# Reading an Antibody Interface on a Rieske Domain

## The two partners and the site

The target is a Rieske domain-containing protein from Bacillales, and the sequence shown may be one domain of it. Rieske domains hold an iron–sulfur cluster with cysteines and histidines.

Target: MQEVVCQKDDLQPGEMMESTFGRHSIVVCRSSNGEYYAFMNRCIHQGAPLSKGKLCGAPEPTDNVGEYNFVKEGDILRCPWHGREFDITNKGCMLANEKLKLKDFKVMVEEDNVIVYK

The binder is an antibody Fv, a heavy chain (H:) paired with a light chain (L:). Residues are numbered sequentially along each chain shown.

Starting binder: VH: QVQLVQSGAEVKKPGASVKVSCKASGYTFTLLSIHWVRQAPGQRLEWMGWIDNLFGDTKYSQKFQGRVTITRDTSASTAYMELSSLRSEDTAVYYCAGIRLEDDELLRMEYWGQGTLVTVSS VL: DIQMTQSPSTLSASVGDRVTITCRASQSIYSNLAWYQQKPGKAPKLLIYDAIDLQSGVPSRFSGSGSGTEFTLTISSLQPDDFATYYCQQNGYTPWTFGQGTKVEIK

Structure prediction before any mutation:
């Protein structure tokens, strides 16, 4: 099963949008390097609509007390309710516990179409 | 496999509080979320709220916000639901139900406790 | 809150009958719907999740269909063990809400 879920230019890098795939609400994300990802639009934690969250970076500590660098900017999906974070470039795995992951879908781009596969 | 065992029936007077326990076994407790659902006699099921046992995060139905508190004790593998300012309308069977967090994408209430009857009468 | 309306409220049927119960949501819930069976004095038992998926250990005579706002639970050939009350439940939006129930009785 496959379905066009959006056009390439519906998203800029670091953006996401709600869409549909069959009977499901999905979130379509465009990573910092321009690649497309799709997940079920429900946080596995408590079912929050992920499309109402934000794409952000992950903190990386520095040698300076109280200072953090952010890495993977635009590649971390932050859930809107409790701020749980998932790496969209790594199959939606949770940063805090890699045993937990979002339901992901295969995505391909053909011409101007972003296509999700079952 | 997963079992949820609840505390016994309670009789309360209006204005009191009740705290129902739900002890889990047969699965890693911190990888469950525990939901609380009640059913008044002859009525439909009514969702009250939940807790995820890993982080302790809660979400309550607005109807019960301010009266319900859901907690857990990970060392005892037990979740609790406390309902305060009880009224006769709170007479119901209170269920806990479990969702495995490792299950793909779906929030299914797969495992249920046996229910705890709470009777509120003067 | 999303209202869930079941029909019929009561259904009389014989063993072997095809039974159909419907559930309507007041707004789209996509496929975020579950069906439960409940017998007197017992906790609900999950039958169907994600609108169409059969829970492990549930007999294949149970099936779910629908999406959006209209959903159906079907029992293809009613068995004596199937006389119970059935509830639909949406889990797409908090608070999660249940239908009023459909009691399936012996004709």
């Amino acid at each position: 099963m496959q379905e066009v879920v959006c056009q390439k230019d519906d998203l800029q890098p670091g953006e996401m949008m709600e869409s549909t795939f069959g009977r499901h609400s999905i979130v379509v994300c465009r990573s910092s390097n321009g690649e497309y990802y799709a997940f079920m639009n429900r946080c596995i934690h408590q079912g929050a609509p992920l499309s109402k969250g934000k794409l952000c970076g992950a903190p990386e500590p520095t040698d300076n007390v109280g200072e953090y660098n952010f890495v993977k900017e635009g590649d971390i999906l932050r859930c809107p309710w409790h701020g749980r974070e998932f790496d969209i470039t790594n199959k939606g795995c949770m940063l805090a516990n890699e045993k937990l992951k979002l339901k992901d879908f295969k995505v391909m781009v053909e011409e101007d179409n972003v296509i999700v596969y079952k | 496999q997963v079992q949820l065992v609840q505390s016994g029936a309670e009789v309360k007077k209006p204005g009191a509080s009740v705290k129902v326990s739900c002890k889990a076994s047969g699965y890693t407790f911190t990888l469950l979320s525990i939901h609380w659902v009640r059913q008044a006699p002859g009525q439909r099921l009514e969702w009250m709220g939940w807790i995820d046992n890993l982080f302790g995060d809660t979400k309550y139905s607005q109807k019960f916000q301010g009266r319900v508190t859901i907690t857990r004790d990970t060392s005892a593998s037990t979740a609790y639901m406390e309902l305060s300012s009880l009224r006769s309308e709170d007479t119901a069977v209170y269920y806990c139900a479990g969702i495995r967090l490792e299950d793909d994408e779906l929030l299914r209430m797969e495992y249920w406790g046996q229910g705890t009857l709470v009777t509120v009468s003067s | 809150d999303i209202q869930m309306t079941q029909s019929p409220s009561t259904l009389s049927a014989s063993v072997g009958d095809r039974v159909t119960i419907t559930c309507r949501a007041s707004q789209s819930i996509y496929s975020n719907l579950a069906w439960y069976q409940q017998k007197p004095g017992k906790a609900p038992k999950l039958l169907i999740y994600d609108a169409i998926d059969l829970q492990s250990g549930v007999p294949s005579r149970f099936s779910g269909s629908g999406s959006g706002t209209e959903f159906t639970l079907t029992i293809s050939s009613l068995q004596p063990d199937d006389f119970a009350t059935y509830y639909c439940q949406q889990n797409g939006y908090t608070p999660w809400t249940f239908g009023q129930g459909t009691k399936v009785e012996i004709k």

Everything below, structures and outcomes alike, is computed from predicted complexes; nothing has been measured, and whether any design really binds is unknown.

The site mixes charge with grease. Target R23, R42, R84, K99, K101 and K103 supply positive charge, I44, M94 and L100 are hydrophobic, and H45, Q46, W81 and H82 lie among them. The heavy chain covers most of this surface, while the light chain sits over R23, H24 and R42.

## Heavy-chain loops at H45 and Q46

The first design carries H:D52T in the second heavy loop (H2) and H:L107F in the third (H3). Owing to H:D52T and H:L107F, the complex is predicted to strengthen, and both changes are kept. D52 hydrogen-bonds to target H45 and packs on it; T52 still packs there and hydrogen-bonds to Q46 instead. L107 packs on R42 alone, whereas F107 also reaches I44, Q46 and G47. The larger aromatic side chain probably helps by covering more surface, though the pair cannot be separated.

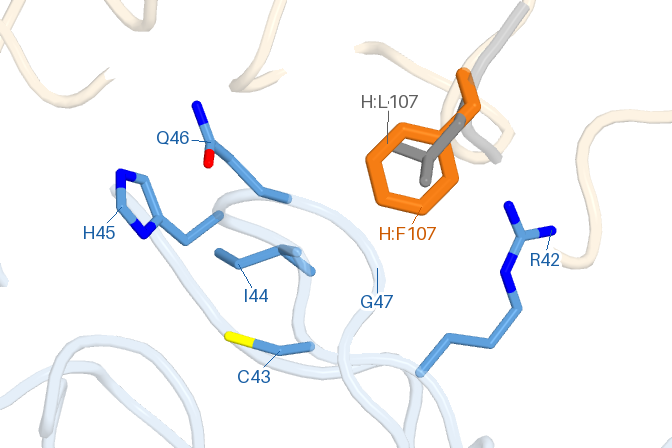
H:L107F beside target R42, I44, Q46 and G47, with the old side chain in gray, the new one in orange and the target's residues in blue. Dashes in these pictures mark polar contacts in a single prediction; some don't hold up in repeat predictions, and the text doesn't count them.

Next come H:D57G in H2 and L:Y30K in the first light loop (L1). The way I see it, the combination of H:D57G and L:Y30K is a heavy predicted loss for binding, so the best design so far stands. D57 makes a salt bridge with target R84, hydrogen-bonds to H45 and, through its backbone, to Q46, and packs on H45 and H82. Y30 packs on R23 and S25. The variant has no reliable predicted placement, so its new contacts cannot be read. Glycine's lack of a negative charge for R84 is a likely part of the trouble.

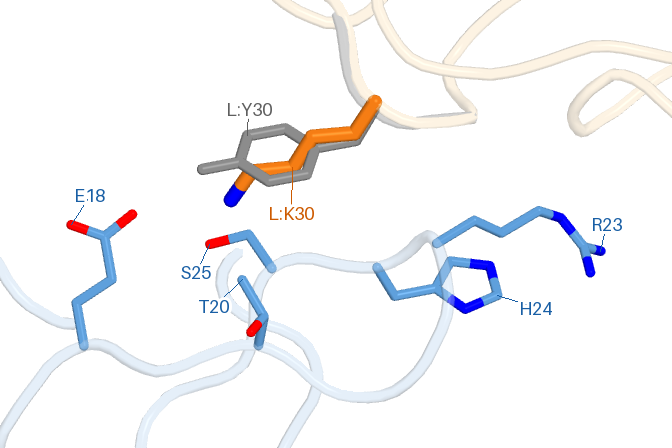
L:Y30K laid onto the earlier design's pose, near target R23 and S25.

The following design joins H:F55Y in H2 to H:F107V in H3. There is reason to expect that H:F55Y with H:F107V makes binding to the target much weaker, and neither is kept. Y55 still packs on target R84 and M94 but loses H45. V107 keeps only R42 of the four residues F107 touches. H:D104 gains a salt bridge with K101, while T52 and the backbone of D57 both lose their hydrogen bonds to Q46. Valine is probably too small to cover what phenylalanine covers.

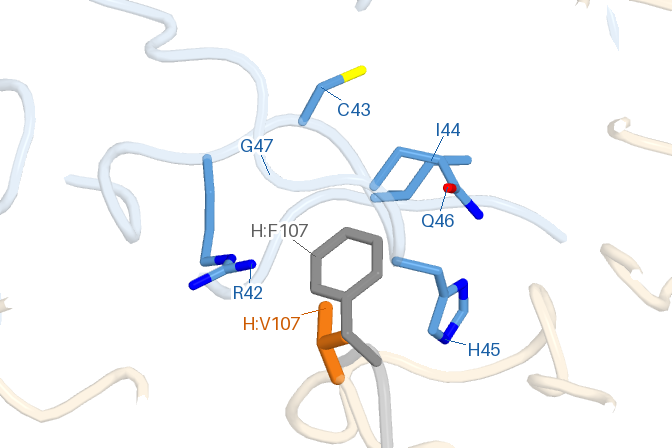
H:F107V beside target R42, I44, Q46 and G47.

H:W50L in H2 is now paired with H:D103Q in H3. Relative to the best design so far, H:W50L and H:D103Q seem to favor complex formation with the target in the prediction, and both are carried forward. L50 packs on target Q46 just as W50 does, and position 103 has no steady contact before or after. Elsewhere, L:N91 gains a hydrogen bond to R42, while F107 stops packing on Q46. These small shifts do not clearly explain the gain.

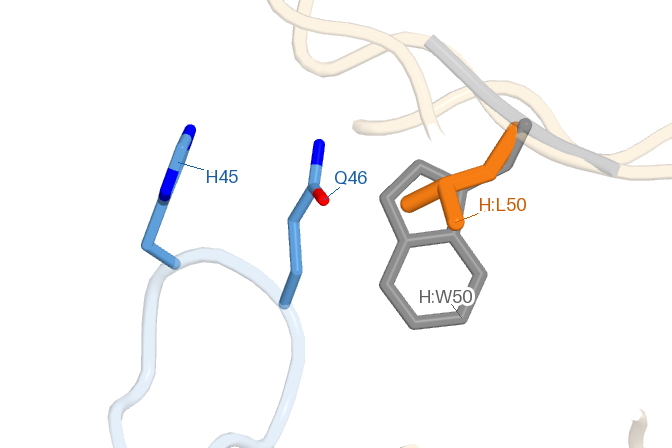
H:W50L beside target H45 and Q46.

## The light chain at R23, and H:57 at R84

Two light-chain changes come together: L:S31K in L1 and L:N91P in the third light loop (L3). L:S31K with L:N91P yields a binder that, compared to the best design so far, is predicted to grip the target far less firmly, so both are dropped. S31 is tied to target R23 by a backbone-to-backbone hydrogen bond and by one from its side chain to R23's backbone; it also packs on R23 and hydrogen-bonds to H24. N91 hydrogen-bonds to R42 through both backbone and side chain. No dependable pose emerges for the variant. Lysine would bring positive charge next to R23, a plausible source of repulsion.

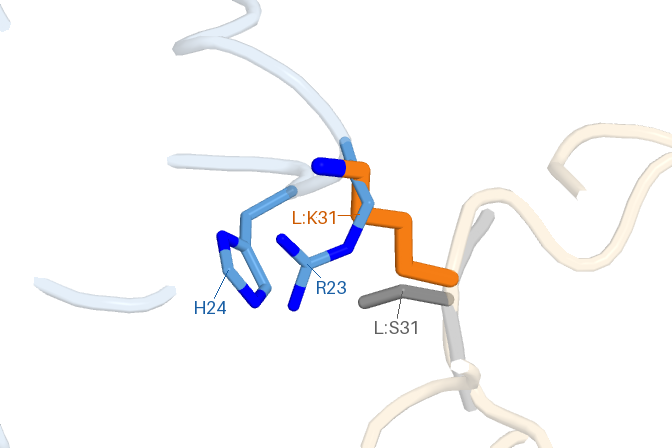
L:S31K laid onto the earlier design's pose, near target R23 and H24.

The next pair is H:D57Y in H2 and L:Y30D in L1. Consequence of H:D57Y and L:Y30D: greatly weakened binding, as predicted, and the best design so far is unchanged. D57 still has its salt bridge to target R84 and its contacts with H45, Q46 and H82, and Y30 still packs on R23 and S25. The prediction does not settle on a pose with the new residues. Tyrosine cannot replace the charge that D57 offers R84, which may matter here, although either change could contribute.

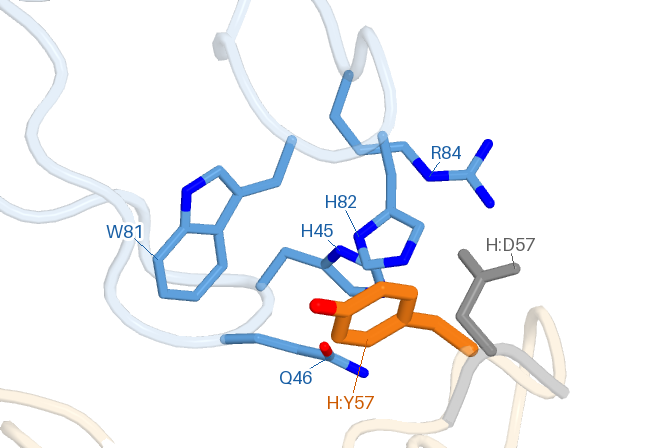
H:D57Y laid onto the earlier design's pose, near target H45, Q46, H82 and R84.

## Across the heavy loops, from L100 to M40

H:T52G in H2 is combined with H:L101V in H3. Owing to H:T52G and H:L101V, the complex is predicted to weaken greatly, and neither change is kept. T52 hydrogen-bonds to target H45 and Q46 and packs on H45; G52 merely grazes the two. At 101, leucine's light touches on I44, H45 and L100 shrink to I44 and L100. H:L54 starts packing on L100, without rescuing the design. Glycine has no side chain to hydrogen-bond with, the simplest reading of the loss.

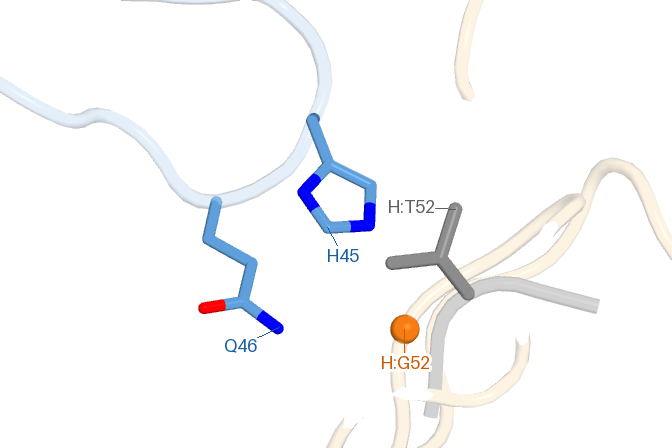
H:T52G beside target H45 and Q46.

Now H:L31H, in the first heavy loop (H1), accompanies L:N32S in L1. The way I see it, H:L31H with L:N32S is a large predicted loss for binding, and the earlier residues stay. L31 packs on target L100; H31 has no steady contact. S32 preserves the hydrogen bond to R42. T52 and F107 gain packing on Q46 and L:T94 gains packing on W81, but T52 and the backbone of D57 lose their hydrogen bonds to Q46. Histidine is more polar than leucine, so it probably suits L100 less well.

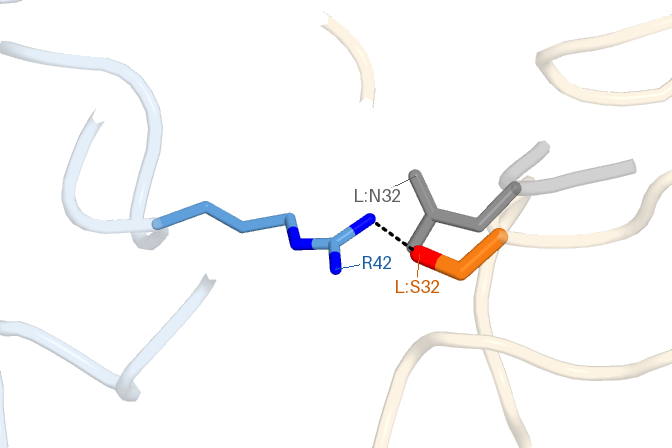
L:N32S beside target R42.

Neighboring H3 positions change together in H:L106F and H:F107Y. There is reason to expect that H:L106F with H:F107Y makes binding to the target weaker, and both are set aside. L106 only brushes target M40, while F106 packs on it. Y107 keeps R42 and G47, trades I44 for Q46, and adds side-chain hydrogen bonds to the backbones of C43 and G47. The contacts look richer on the whole, so they do not explain the predicted loss.

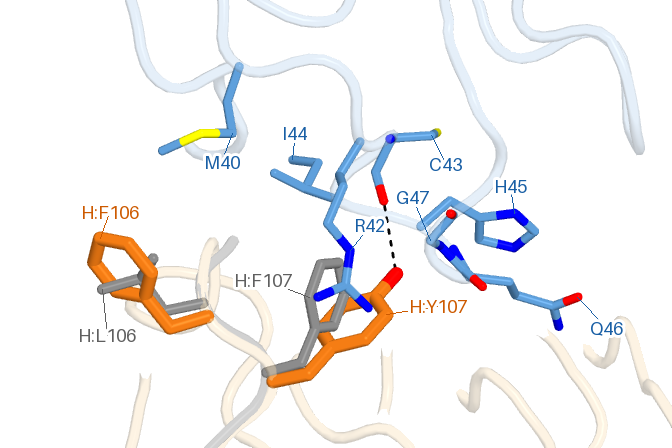
H:F107Y and H:L106F beside target M40, R42, C43 and G47.

H:D57Y returns, this time with H:F107M in H3. Relative to the best design so far, H:D57Y and H:F107M seem to disfavor complex formation with the target strongly, by prediction, and are not kept. At stake are D57's salt bridge to target R84, its links to H45, Q46 and H82, and F107's packing on R42, I44 and G47. Again the variant lacks a trustworthy pose. Loss of the negative charge at 57 fits this result as it fits the earlier one, but each time a second change is present.

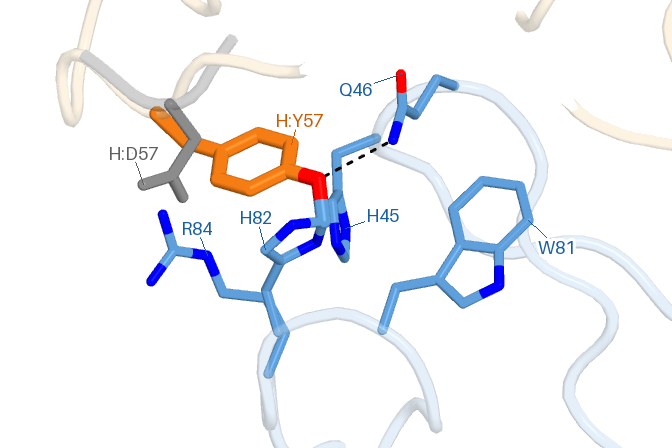
H:D57Y near target H45, Q46, H82 and R84.

## The H2 surface and the tip of H3

Both changes now fall in H2: H:T52Y and H:F55M. H:T52Y with H:F55M yields a binder that, compared to the best design so far, is predicted to grip the target far less firmly, so neither advances. Y52 packs on target I44, H45 and Q46, and its side chain hydrogen-bonds to the backbones of I44 and Q46. M55, however, packs only on R84, without H45 or M94. Nearby, D57 loses its backbone hydrogen bond to Q46 and its packing on H82, and K59 moves from W81 to Q46. The bulk of tyrosine may disturb these neighbors.

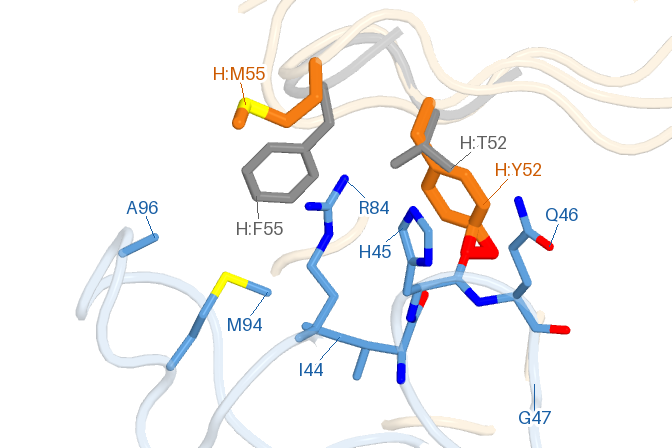
H:T52Y and H:F55M beside target I44, H45, Q46, R84 and M94.

H3 next receives H:L101I and H:F107L. Consequence of H:L101I and H:F107L: greatly weakened binding in the prediction, with the best design so far retained. I101 grazes target I44 and H45 but no longer L100. L107 holds R42 and gives up I44 and G47. A backbone hydrogen bond from H:T58 to H82 and packing of L:T94 on W81 appear, yet do not compensate. Leucine lacks the broad aromatic face of phenylalanine, a likely handicap at 107.

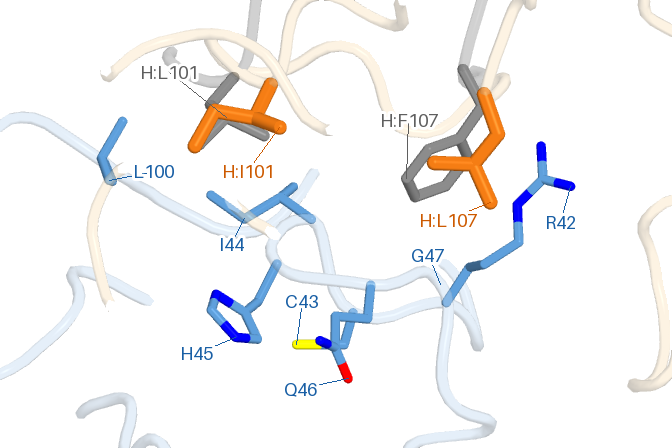
H:F107L and H:L101I beside target R42, I44, G47 and L100.

H:F55Y reappears in H2, now with L:N32E in L1. Owing to H:F55Y and L:N32E, the complex is predicted to weaken greatly, and both are rejected. F55 packs on target H45, R84 and M94, and N32 hydrogen-bonds to R42. The variant's placement is too uncertain to show what replaces these. A negative charge facing R42 might look attractive, but the contacts cannot tell us why it fails to help here.

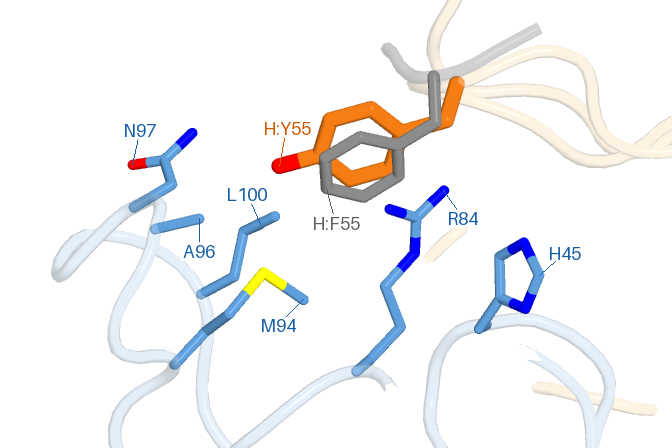
H:F55Y near target H45, R84 and M94.

Another H3 pair is H:E105G with H:F107N. The way I see it, H:E105G with H:F107N is a large predicted loss for binding, leaving the best design so far in place. E105 has no steady contact, and G105 only skims target R42. N107 retains just a light touch on G47. H:N53 gains packing on H45 and a side-chain hydrogen bond to its backbone, while D57 loses its hydrogen bond to H45, L50 its packing on Q46, and T52 trades its hydrogen bond to Q46 for packing. Asparagine is small and polar, probably a poor substitute for phenylalanine's packing.

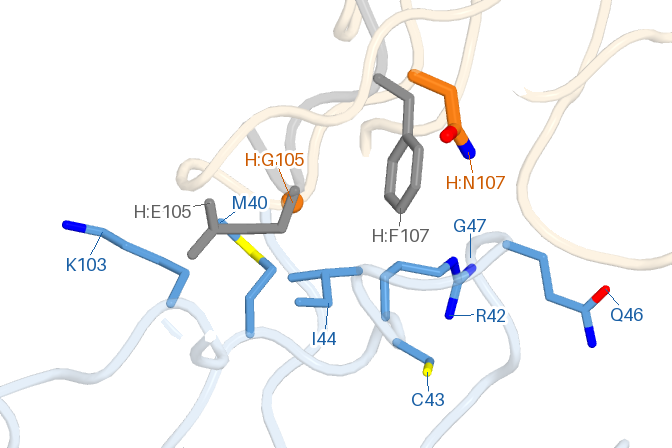
H:F107N and H:E105G beside target R42, I44 and G47.

## L1 at R23, and H:59 with H:102

Adjacent L1 residues change in L:Y30N and L:S31D. There is reason to expect that L:Y30N with L:S31D makes binding to the target much weaker, so neither is adopted. N30 just skims target R23 and S25. D31 packs on R23 but loses all of S31's hydrogen bonds. The neighboring L:D50 also loses its salt bridge with R23 and its contacts with H24. The smaller asparagine probably covers less than tyrosine, though the two changes cannot be told apart.

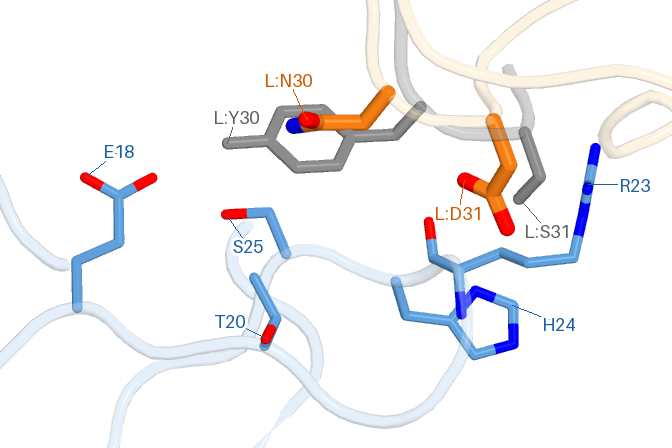
L:S31D and L:Y30N beside target R23, H24 and S25.

H:K59N in H2 is joined by H:E102K in H3. Relative to the best design so far, H:K59N and H:E102K seem to favor complex formation with the target in the prediction, and both are kept. K59 packs on target W81, while N59 only grazes W81 and Q46. E102 has no steady contact, and K102 barely meets I44. Contacts this slight do not account for the gain.

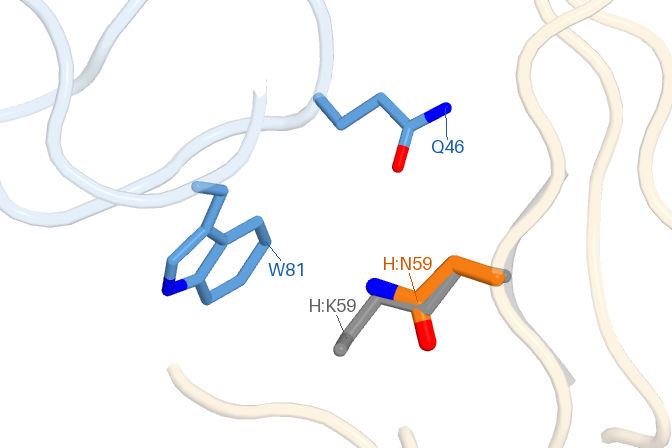
H:K59N beside target Q46 and W81.

## The assembled interface

The overall best design therefore carries H:W50L, H:D52T, H:K59N, H:E102K, H:D103Q and H:L107F, with the light chain unchanged. It is predicted to bind far better than the starting design, and its modelled interface is confident.

Final binder: VH: QVQLVQSGAEVKKPGASVKVSCKASGYTFTLLSIHWVRQAPGQRLEWMGLITNLFGDTNYSQKFQGRVTITRDTSASTAYMELSSLRSEDTAVYYCAGIRLKQDELFRMEYWGQGTLVTVSS VL: DIQMTQSPSTLSASVGDRVTITCRASQSIYSNLAWYQQKPGKAPKLLIYDAIDLQSGVPSRFSGSGSGTEFTLTISSLQPDDFATYYCQQNGYTPWTFGQGTKVEIK

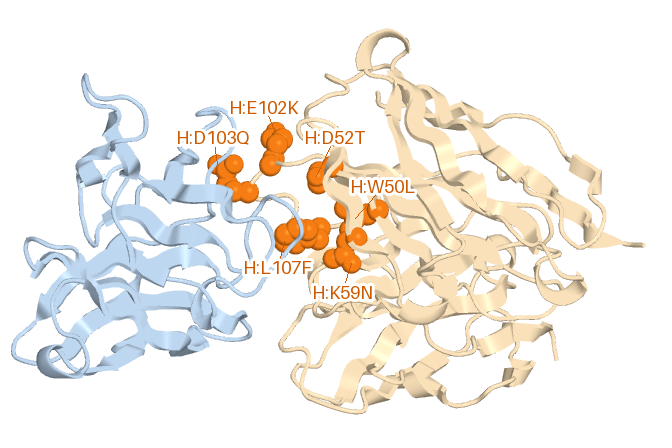
The whole final complex, target in pale blue and binder in pale orange, with the side chains that differ from the start as orange spheres.

## What this target wants from a binder

The predictions favor an acid at H:57, where aspartate pairs with target R84 and also holds H45 and Q46. Glycine and tyrosine there both accompany large losses, always with a second change present. At H:107 they favor phenylalanine over R42, I44 and G47: valine, leucine, methionine and asparagine accompany large losses, and tyrosine a more modest one. H:55 likewise favors phenylalanine, against R84 and M94, over tyrosine or methionine.

H:52 favors a small side chain that can hydrogen-bond to H45 and Q46. Threonine fits; glycine offers too little, and tyrosine comes with disturbed neighbors. Leucine suits H:31, facing L100, and is accepted at H:50.

On the light chain, the predictions favor keeping Y30 and S31 by R23, D50 paired with R23, and N32 and N91 at R42. Lysine beside R23 is best avoided, yet acids at L:30 and L:31 fare no better, so opposite charge alone is not enough. The benefits linked to H:59, H:102 and H:103 remain unexplained by contacts, and since every design changes two residues at once, each of these preferences is an inference rather than an isolated effect.